The target is a DUF3316 domain-containing protein from Photobacterium.

Target sequence: MNKLLVALTTLLISCSTFAFSWDSKQENINLTAGVSDSREGAYQLGRQFASNIEQSSPKKLKRTLGIYEYGLKTNSIQIDDSQIEVDEFSTAQGDVKYRAVVNVGYSYDIREANNR

Starting nanobody, numbered sequentially along the chain: QVQLVETGGGLVQAGGSLRLSCAASGRTIIGFAMAWFRQAPGTEREFVALIKVDGRTEYADSVKGRFVISRDNDKNMAYLQMNSLKSEDTAIYYCGADILPVDGPLHSEEDYDYWGQGTQVTVSS

Computed backbone of the complex, before any changes:
Amino acid sequence: MNKLLVALTTLLISCSTFAFSWDSKQENINLTAGVSDSREGAYQLGRQFASNIEQSSPKKLKRTLGIYEYGLKTNSIQIDDSQIEVDEFSTAQGDVKYRAVVNVGYSYDIREANNR
Amino acid sequence: QVQLVETGGGLVQAGGSLRLSCAASGRTIIGFAMAWFRQAPGTEREFVALIKVDGRTEYADSVKGRFVISRDNDKNMAYLQMNSLKSEDTAIYYCGADILPVDGPLHSEEDYDYWGQGTQVTVSS
């Protein structure tokens, strides 16, 4: 089972109707870590950014990941994985640059509506 | 772990200049937003200046045109050039680092993850 199928399955199970329960959400986001003049420099920026995410408080993660769900259990936010991609591009002046993008997989719990 | 150490504070006459330095260790400041805050006796720590990952800067209204924040990623340093100093600039100046900056004002003390111990700036008559 690939990660896309697992993510879709997780989203579908949030329909619980019990009087009190928690739903688990699993999401992905792409975050730009920076631009470098070299491919290795961009990978270094990506690794530093991923390390910073791993060391961040749940409050800062909520802001960084853009989680605005009603009933969010903030301390449930966790980073499941991160991968660094480097995109090569050229400026209009012909300078070749490298953009580090970190693909962050994360999960969190929310309270169902009938528990609010 | 990031350690920040401020230097360059001291006594200066009104109208004078000082350059504050913030030396970071433990981790590179590449990827951090860096800021200067200050605190006078009996007040809350207030925003002075910040510099983002991409070099964009922001300043408190009270210091615009007089202070210049800069960074040197190769030396792991941030700087605050303070010109045309006034008595109301007297304070302890703190360097702060936000290790996971996102778009936003970043003008609050709680936006920053690491702080130095501060350096005293005193502007006399």

All structures here were computed rather than measured, as was every verdict on whether a change helped binding, hurt it or left it alone.

Round 1 changed arginine 27 to glutamine in the nanobody's CDR1. The arginine had no contacts that could be trusted, because the starting design could not be placed reliably on the target. The mutation was predicted to strengthen binding greatly, and the variant became the current lead. Gln27 lay against the target's helical Gln48 and hydrogen-bonded to both Gln48 and Asn52. Glutamine can donate and accept hydrogen bonds, so it probably suited these two neutral amides better than a long, charged arginine did.

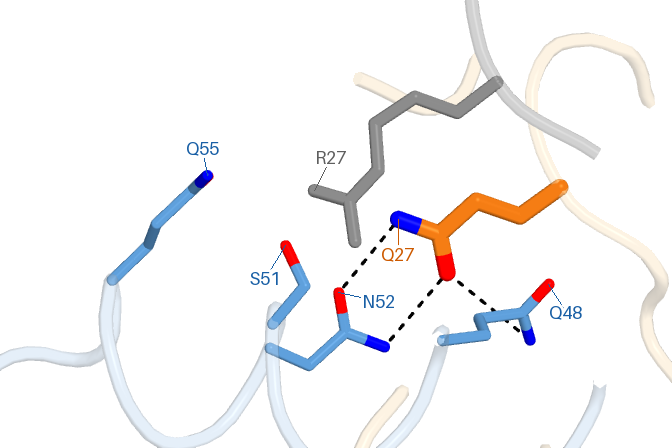
Arginine 27 to glutamine near the target's Gln48 and Asn52, with the old side chain in gray, the new one in orange and target residues in blue. Throughout, dashed lines are the polar contacts of just the one model drawn; some don't hold up in repeat predictions, and the text doesn't count them.

Round 2 made two mutations in CDR3, leucine 100 to alanine and valine 102 to glycine. Leu100 had touched the target's Phe49, Asn52, Ile53, Lys60 and Thr64, with a backbone hydrogen bond to Arg63, while Val102 had rested on Arg63. This variant was predicted to bind more tightly and took over as the lead. Ala100 sat against Ile53 and made its backbone bond to Thr64, and Gly102 only grazed Leu31 and Thr64. The binder's Asp98 lost a salt bridge to Arg63, but Pro101 gained contact with the target's Phe49, Ile30 reached Gly34, and the backbone of Ile99 bonded to Asn52. The smaller side chains may have let the loop settle more comfortably, though this round could not divide the credit between them.

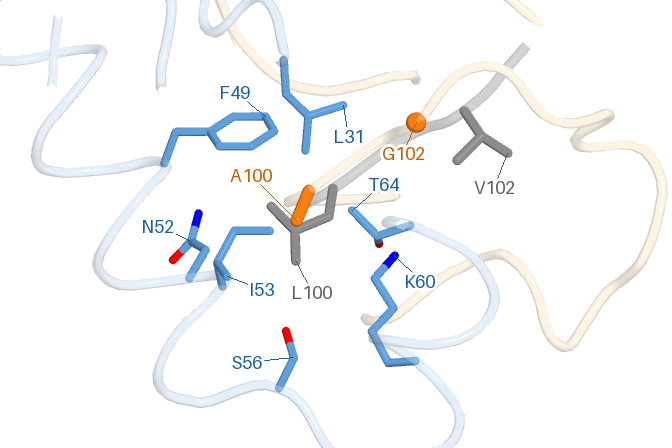
Leucine 100 to alanine and valine 102 to glycine, with target residues including Leu31, Phe49, Ile53 and Thr64.

Round 3 took aspartate 54 to leucine in CDR2 and isoleucine 99 to glutamine in CDR3. Asp54 had made no lasting contact, and Ile99 had leaned on the target's Asn52 while bonding to it through the backbone. The modelled interaction got stronger, so both mutations were carried forward in a new lead. Gln99 did just what isoleucine had done. Leu54 and its neighbor Val53 now both met Thr32 on a target strand, and the binder's Glu110 lay against Arg63, although Thr28 gave up a backbone bond to Gln48. Nonpolar contact with threonine's methyl group was a plausible source of the gain, but neither mutation was tested alone.

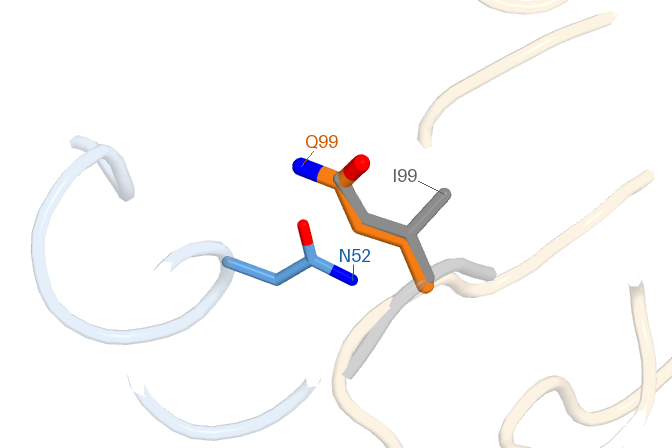
Isoleucine 99 to glutamine beside the target's Asn52.

In round 4, leucine 54 went to aspartate and alanine 100 to leucine. In the lead, Leu54 touched the target's Thr32 and Ala100 made a backbone hydrogen bond to Thr64. The pair was predicted to weaken binding sharply and was dropped. Asp54 merely brushed Val35. Leu100 kept the backbone bond and spread across Phe49, Asn52, Ile53, Lys60 and Thr64, but the binder's Gln27 lost its contact with Gln48, and both Gln27 and Gln99 lost hydrogen bonds to Asn52. The bulkier residue may have pushed the nanobody out of position, and losing the Thr32 contact may also have mattered.

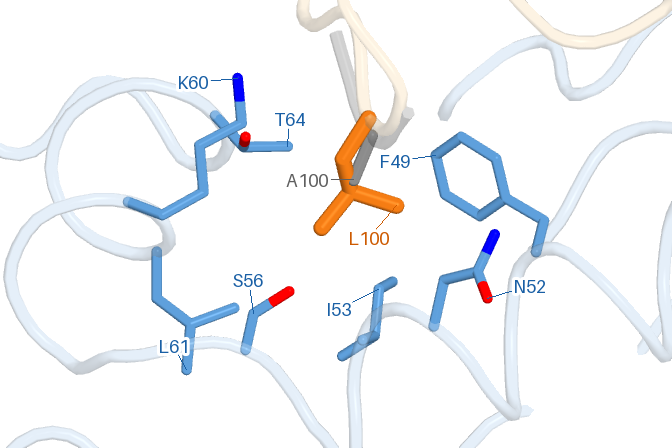
Alanine 100 to leucine among target residues including Phe49, Asn52, Ile53, Lys60 and Thr64.

Round 5 changed aspartate 113 to asparagine in CDR3. The aspartate had lain against the target's Lys60 and formed a salt bridge with it. The mutation was predicted to destabilize the complex severely, and the lead stayed as it was. No dependable binding position emerged for the variant. Asparagine is nearly the same size and shape as aspartate, which pointed to the negative charge as the important feature.

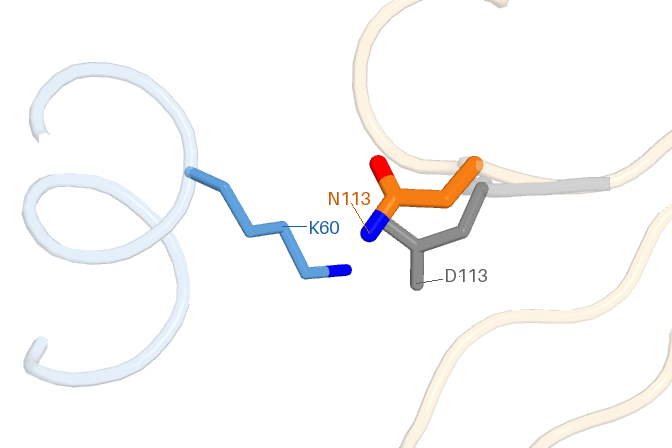
Aspartate 113 to asparagine near the target's Lys60, with the variant laid onto the lead's pose.

Round 6 switched aspartate 98 to lysine, at the other CDR3 position that formed a salt bridge with the target's Lys60. The variant was predicted to bind far more weakly and was set aside. Its placement on the target became uncertain. The swap removed an attraction and put a positive charge where it could repel Lys60, and either effect could have contributed.

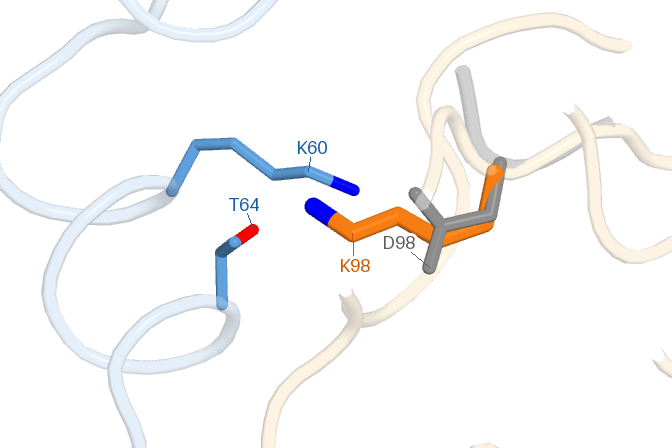
Aspartate 98 to lysine, laid onto the lead's pose, with the target's Lys60 and Thr64.

Round 7 changed proline 101 to phenylalanine. The proline had rested against Phe49 on a target helix. The modelled interaction became much weaker, so proline stayed. With no credible arrangement of the complex, there were no new contacts to read. Two aromatic rings can pair well, but this one may have been too large for the space, and removing proline also released a constraint on the shape of CDR3.

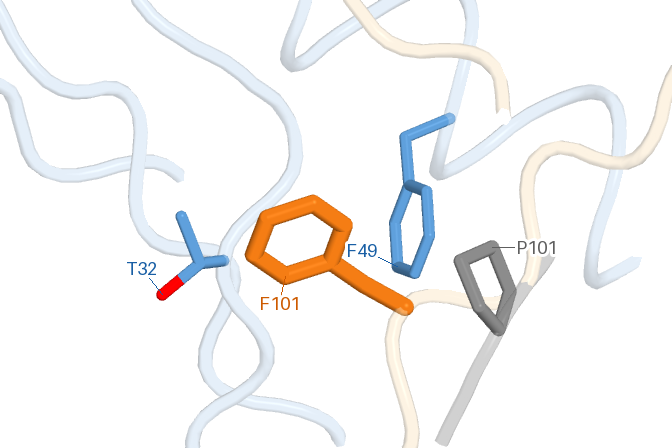
Proline 101 to phenylalanine near the target's Thr32 and Phe49.

Round 8 combined serine 108 to glutamate with aspartate 113 to glutamate, both in CDR3. Ser108 had only skimmed the target's Arg63, whereas Asp113 held its salt bridge to Lys60. Together they were predicted to weaken binding substantially, and neither was kept. Glu113 preserved the salt bridge, and Glu108 hardly engaged Arg63 despite its opposite charge. Elsewhere, the binder's Gln27, Val53 and Glu110 lost their close contacts with Gln48, Thr32 and Arg63, respectively. That suggested a wider shift of the nanobody, though the contacts at the mutated positions did not explain it.

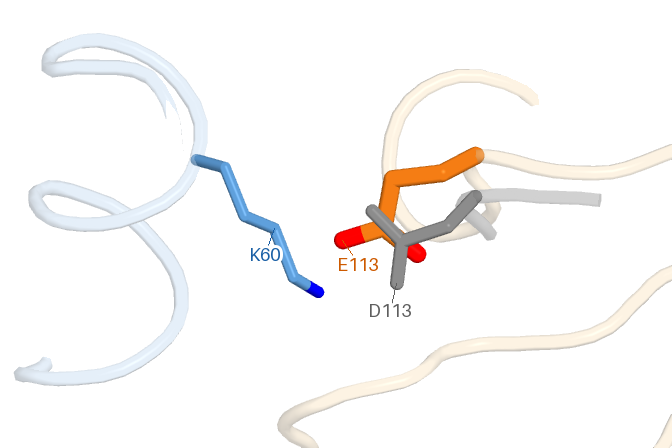
Aspartate 113 to glutamate beside the target's Lys60.

Round 9 brought valine 53 to proline and glutamine 99 to arginine. Val53 had touched the target's Thr32, and Gln99 had lain on Asn52 with a backbone bond to it. A large destabilization of the complex was predicted, leaving the lead unchanged. Pro53 had no stable contact, while Arg99 kept both interactions with Asn52. The binder's Ala100 picked up Phe49, but Asp111 lost its backbone bond to Lys60 and Asp113 no longer nestled against that lysine. Proline may have distorted CDR2, or the added positive charge may have been unwelcome near Lys60.

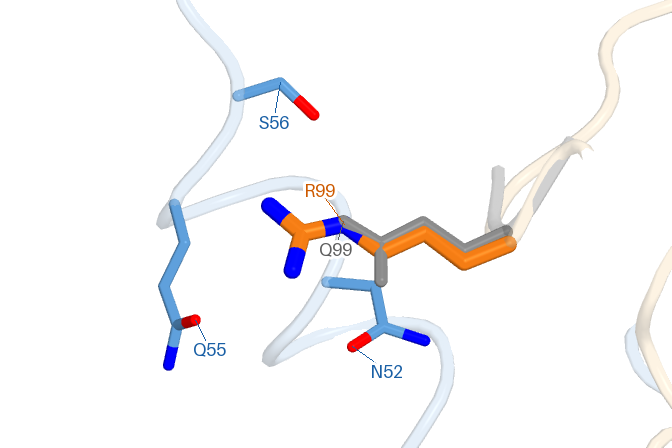
Glutamine 99 to arginine with the target's Asn52, Gln55 and Ser56.

Round 10 paired glutamine 99 to isoleucine with aspartate 113 to glutamate. The old residues had engaged the target's Asn52 and Lys60, respectively. Predicted binding was about the same, and the lead was retained. Ile99 reproduced the Asn52 contacts, and Glu113 still touched Lys60, though without the salt bridge. The binder's Ala100 gained Phe49 but lost its bond to Thr64, Val53 left Thr32, and Asp111 lost its bond to Lys60. Glutamate was evidently tolerable here, perhaps because it kept a negative charge near the lysine. That cast suspicion on Glu108 in round 8, without isolating it.

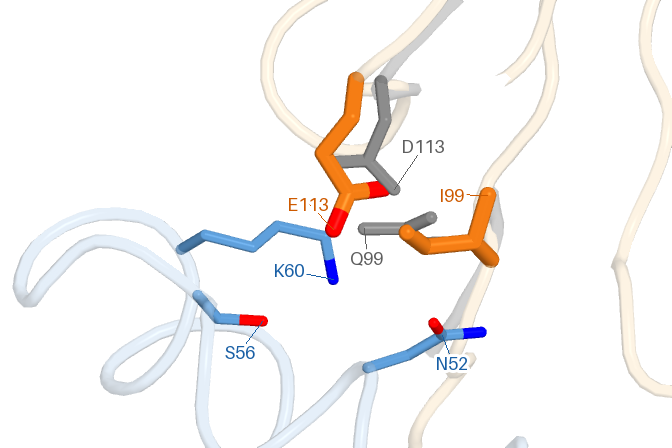
Glutamine 99 to isoleucine and aspartate 113 to glutamate, with the target's Asn52, Ser56 and Lys60.

Round 11 changed isoleucine 30 to serine in CDR1 and glutamine 99 to tyrosine. Ile30 had spanned Gly34 on a target strand and Leu45 on a helix, and Gln99 had engaged Asn52. This design was predicted to bind much more weakly and went no further. Ser30 reached only Leu45. Tyr99 touched Asn52 and Lys60 and hydrogen-bonded to Ser56, but its backbone bond moved from Asn52 to Lys60. The binder's Thr28 regained its bond to Gln48, while Val53, Glu110 and Asp111 each lost a contact. A small polar serine probably covered the nonpolar patch poorly, though the bulky tyrosine could have shared the blame.

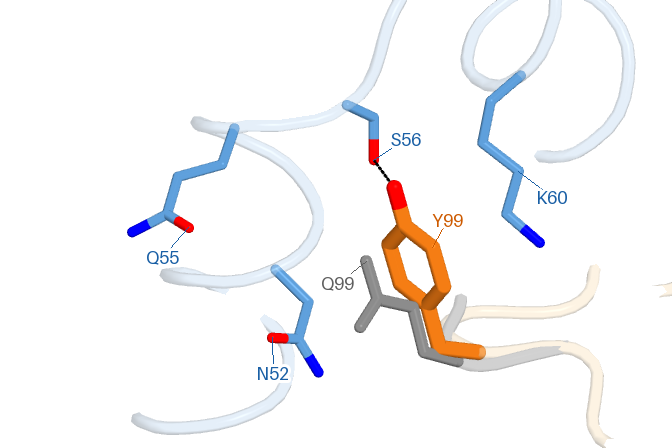
Glutamine 99 to tyrosine among the target's Asn52, Gln55, Ser56 and Lys60.

Round 12 took aspartate 98 to tryptophan and alanine 100 to histidine. Asp98 had supplied a salt bridge to the target's Lys60, and Ala100 a backbone bond to Thr64. The modelled interaction weakened greatly, and both mutations were discarded. The variant found no convincing position on the target. As in round 6, the negative charge at 98 was gone, and this time two rings also had to fit where small side chains had been.

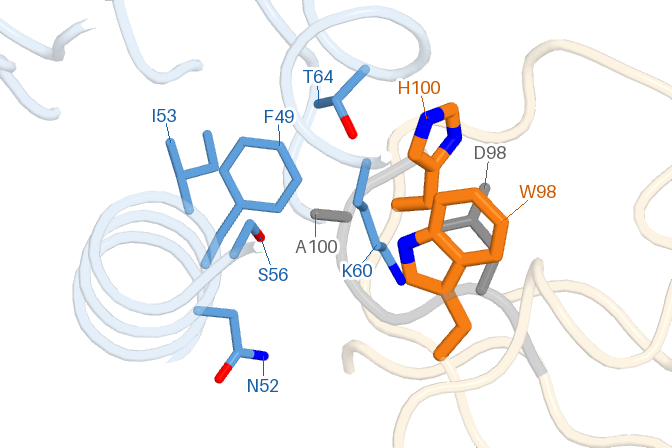
Aspartate 98 to tryptophan and alanine 100 to histidine, with target residues including Phe49, Ile53, Lys60 and Thr64.

Round 13 changed isoleucine 30 to leucine, at the position touching the target's Gly34 and Leu45. The mutation was predicted to weaken binding, so isoleucine remained. Leu30 kept Leu45 but missed Gly34, and the binder's Val53 came away from Thr32. The two side chains are isomers, so shape was the likely cause: isoleucine branches closer to the backbone and seemed to fit better between strand and helix.

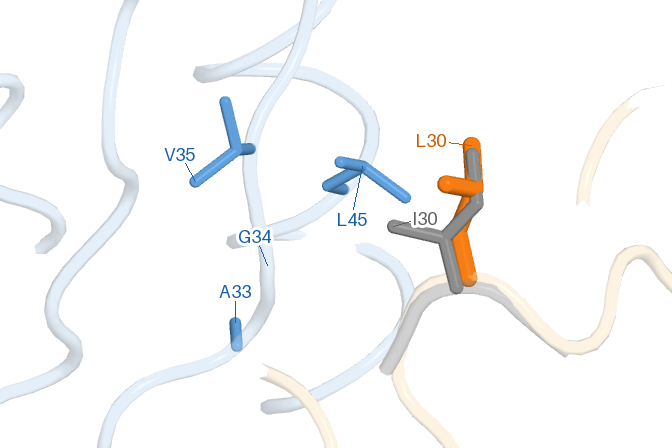
Isoleucine 30 to leucine with the target's Ala33, Gly34, Val35 and Leu45.

Round 14 made glycine 31 to tryptophan in CDR1 and glutamine 99 to threonine. Gly31 had made glancing contact with the target's Ala33 and Phe49, and Gln99 had sat on Asn52. The combination was predicted to destabilize the complex heavily and was not adopted. The nanobody could no longer be positioned with confidence. A clash from tryptophan was a reasonable guess, since even glycine had been near the target surface, but threonine's part was unknown.

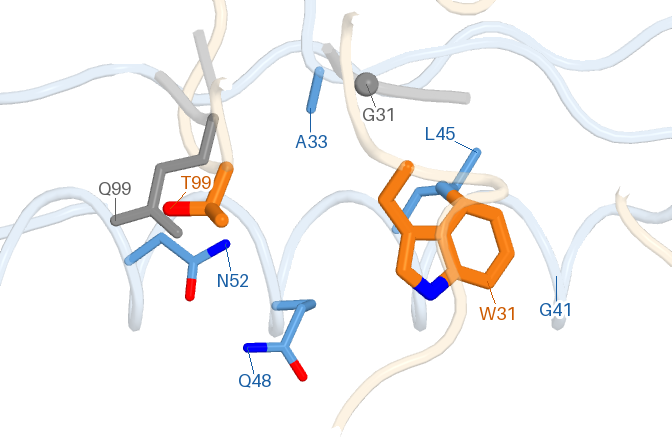
Glycine 31 to tryptophan and glutamine 99 to threonine, with target residues including Ala33, Leu45, Gln48 and Asn52.

Round 15 changed aspartate 113 to tyrosine, again replacing a salt-bridge partner of the target's Lys60. Far weaker binding was predicted, and the lead stood. As with asparagine, no trustworthy complex resulted. Both neutral replacements had now fared badly, while glutamate had been tolerated in one of its two pairings, which supported a need for negative charge here.

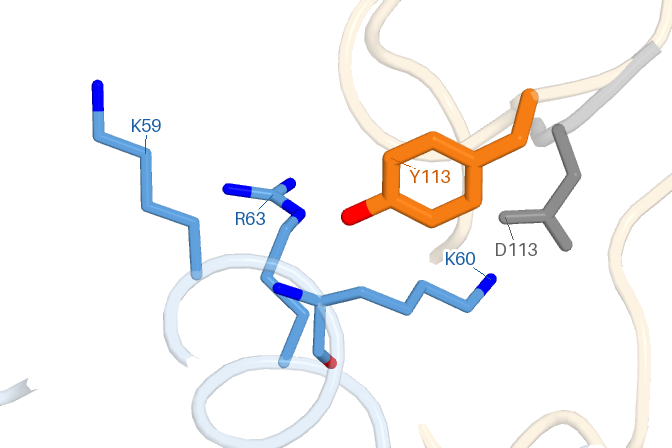
Aspartate 113 to tyrosine, laid onto the lead's pose, with the target's Lys59, Lys60 and Arg63.

Round 16 changed glutamate 110 to tryptophan in CDR3. Glu110 had lain along the target's Arg63 and formed a salt bridge with it. The modelled interaction was essentially unchanged, so the lead kept its glutamate. Trp110 still rested on Arg63 without the salt bridge, and the binder's Asp113 lost some contact with Lys60. An aromatic ring can stack against arginine, which may have offset the missing charge, and the binder's Asp111 still offered Arg63 an acidic partner.

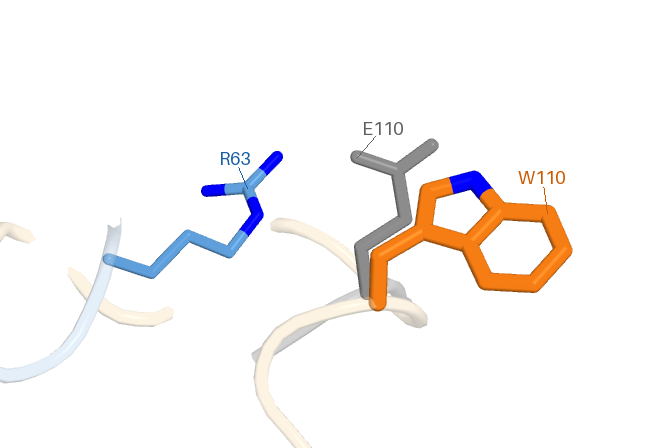
Glutamate 110 to tryptophan beside the target's Arg63.

Round 17 tested alanine 100 to leucine by itself. Ala100 had contributed its backbone bond to the target's Thr64. The variant was predicted to bind far more weakly and was rejected. Leu100 kept that bond and touched Phe49, Asn52, Ile53 and Thr64, but the binder's Pro101 lost Phe49, Gln99 lost its backbone bond to Asn52, and Val53 lost Thr32. Leucine apparently won its own contacts by displacing others. This mutation alone was enough to produce a large predicted loss like that of round 4, and it suggested that alanine had contributed to the gain in round 2.

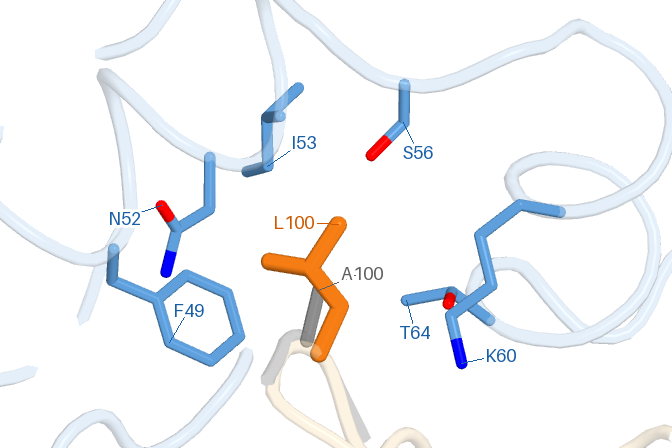
Alanine 100 to leucine with the target's Phe49, Asn52, Ile53, Ser56, Lys60 and Thr64.

The best design overall was the lead from round 3, carrying Gln27, Leu54, Gln99, Ala100 and Gly102. It had a confidently modelled interface and was predicted to bind much more tightly than the starting nanobody.

Final sequence: QVQLVETGGGLVQAGGSLRLSCAASGQTIIGFAMAWFRQAPGTEREFVALIKVLGRTEYADSVKGRFVISRDNDKNMAYLQMNSLKSEDTAIYYCGADQAPGDGPLHSEEDYDYWGQGTQVTVSS

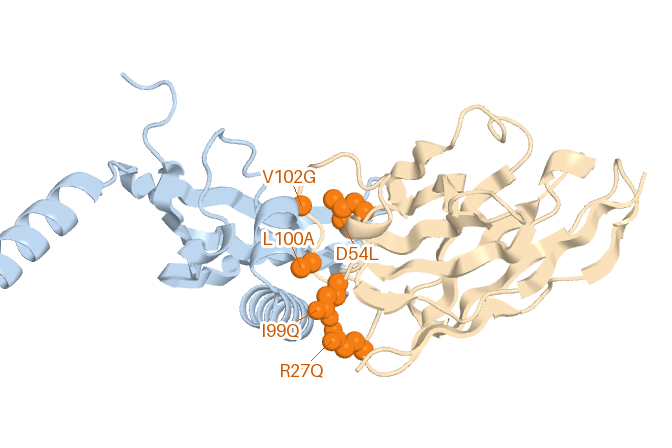
The whole final complex, with the target in pale blue, the binder in pale orange and the side chains that differ from the start as orange spheres.

Against this target, the predictions favored acidic side chains at binder positions 98 and 113, both facing the target's Lys60, and every neutral or positive replacement tried there fared badly. The target's Arg63 paired with the binder's Glu110 and Asp111 but accepted tryptophan at 110. Its Gln48 and Asn52 suited a neutral hydrogen-bonding glutamine at binder position 27. Position 99 met Asn52 partly through its backbone, and either glutamine or isoleucine appeared to serve.

The nonpolar contacts called for a close fit. The predictions favored the binder's Ile30 against the target's Gly34 and Leu45, Val53 and Leu54 against Thr32, and Pro101 against Phe49, with a small alanine at 100 bonding through its backbone to Thr64. They argued against removing negative charge near Lys60 and against adding bulk at binder positions 100, 101 and probably 31, even when the larger side chain made more contacts of its own.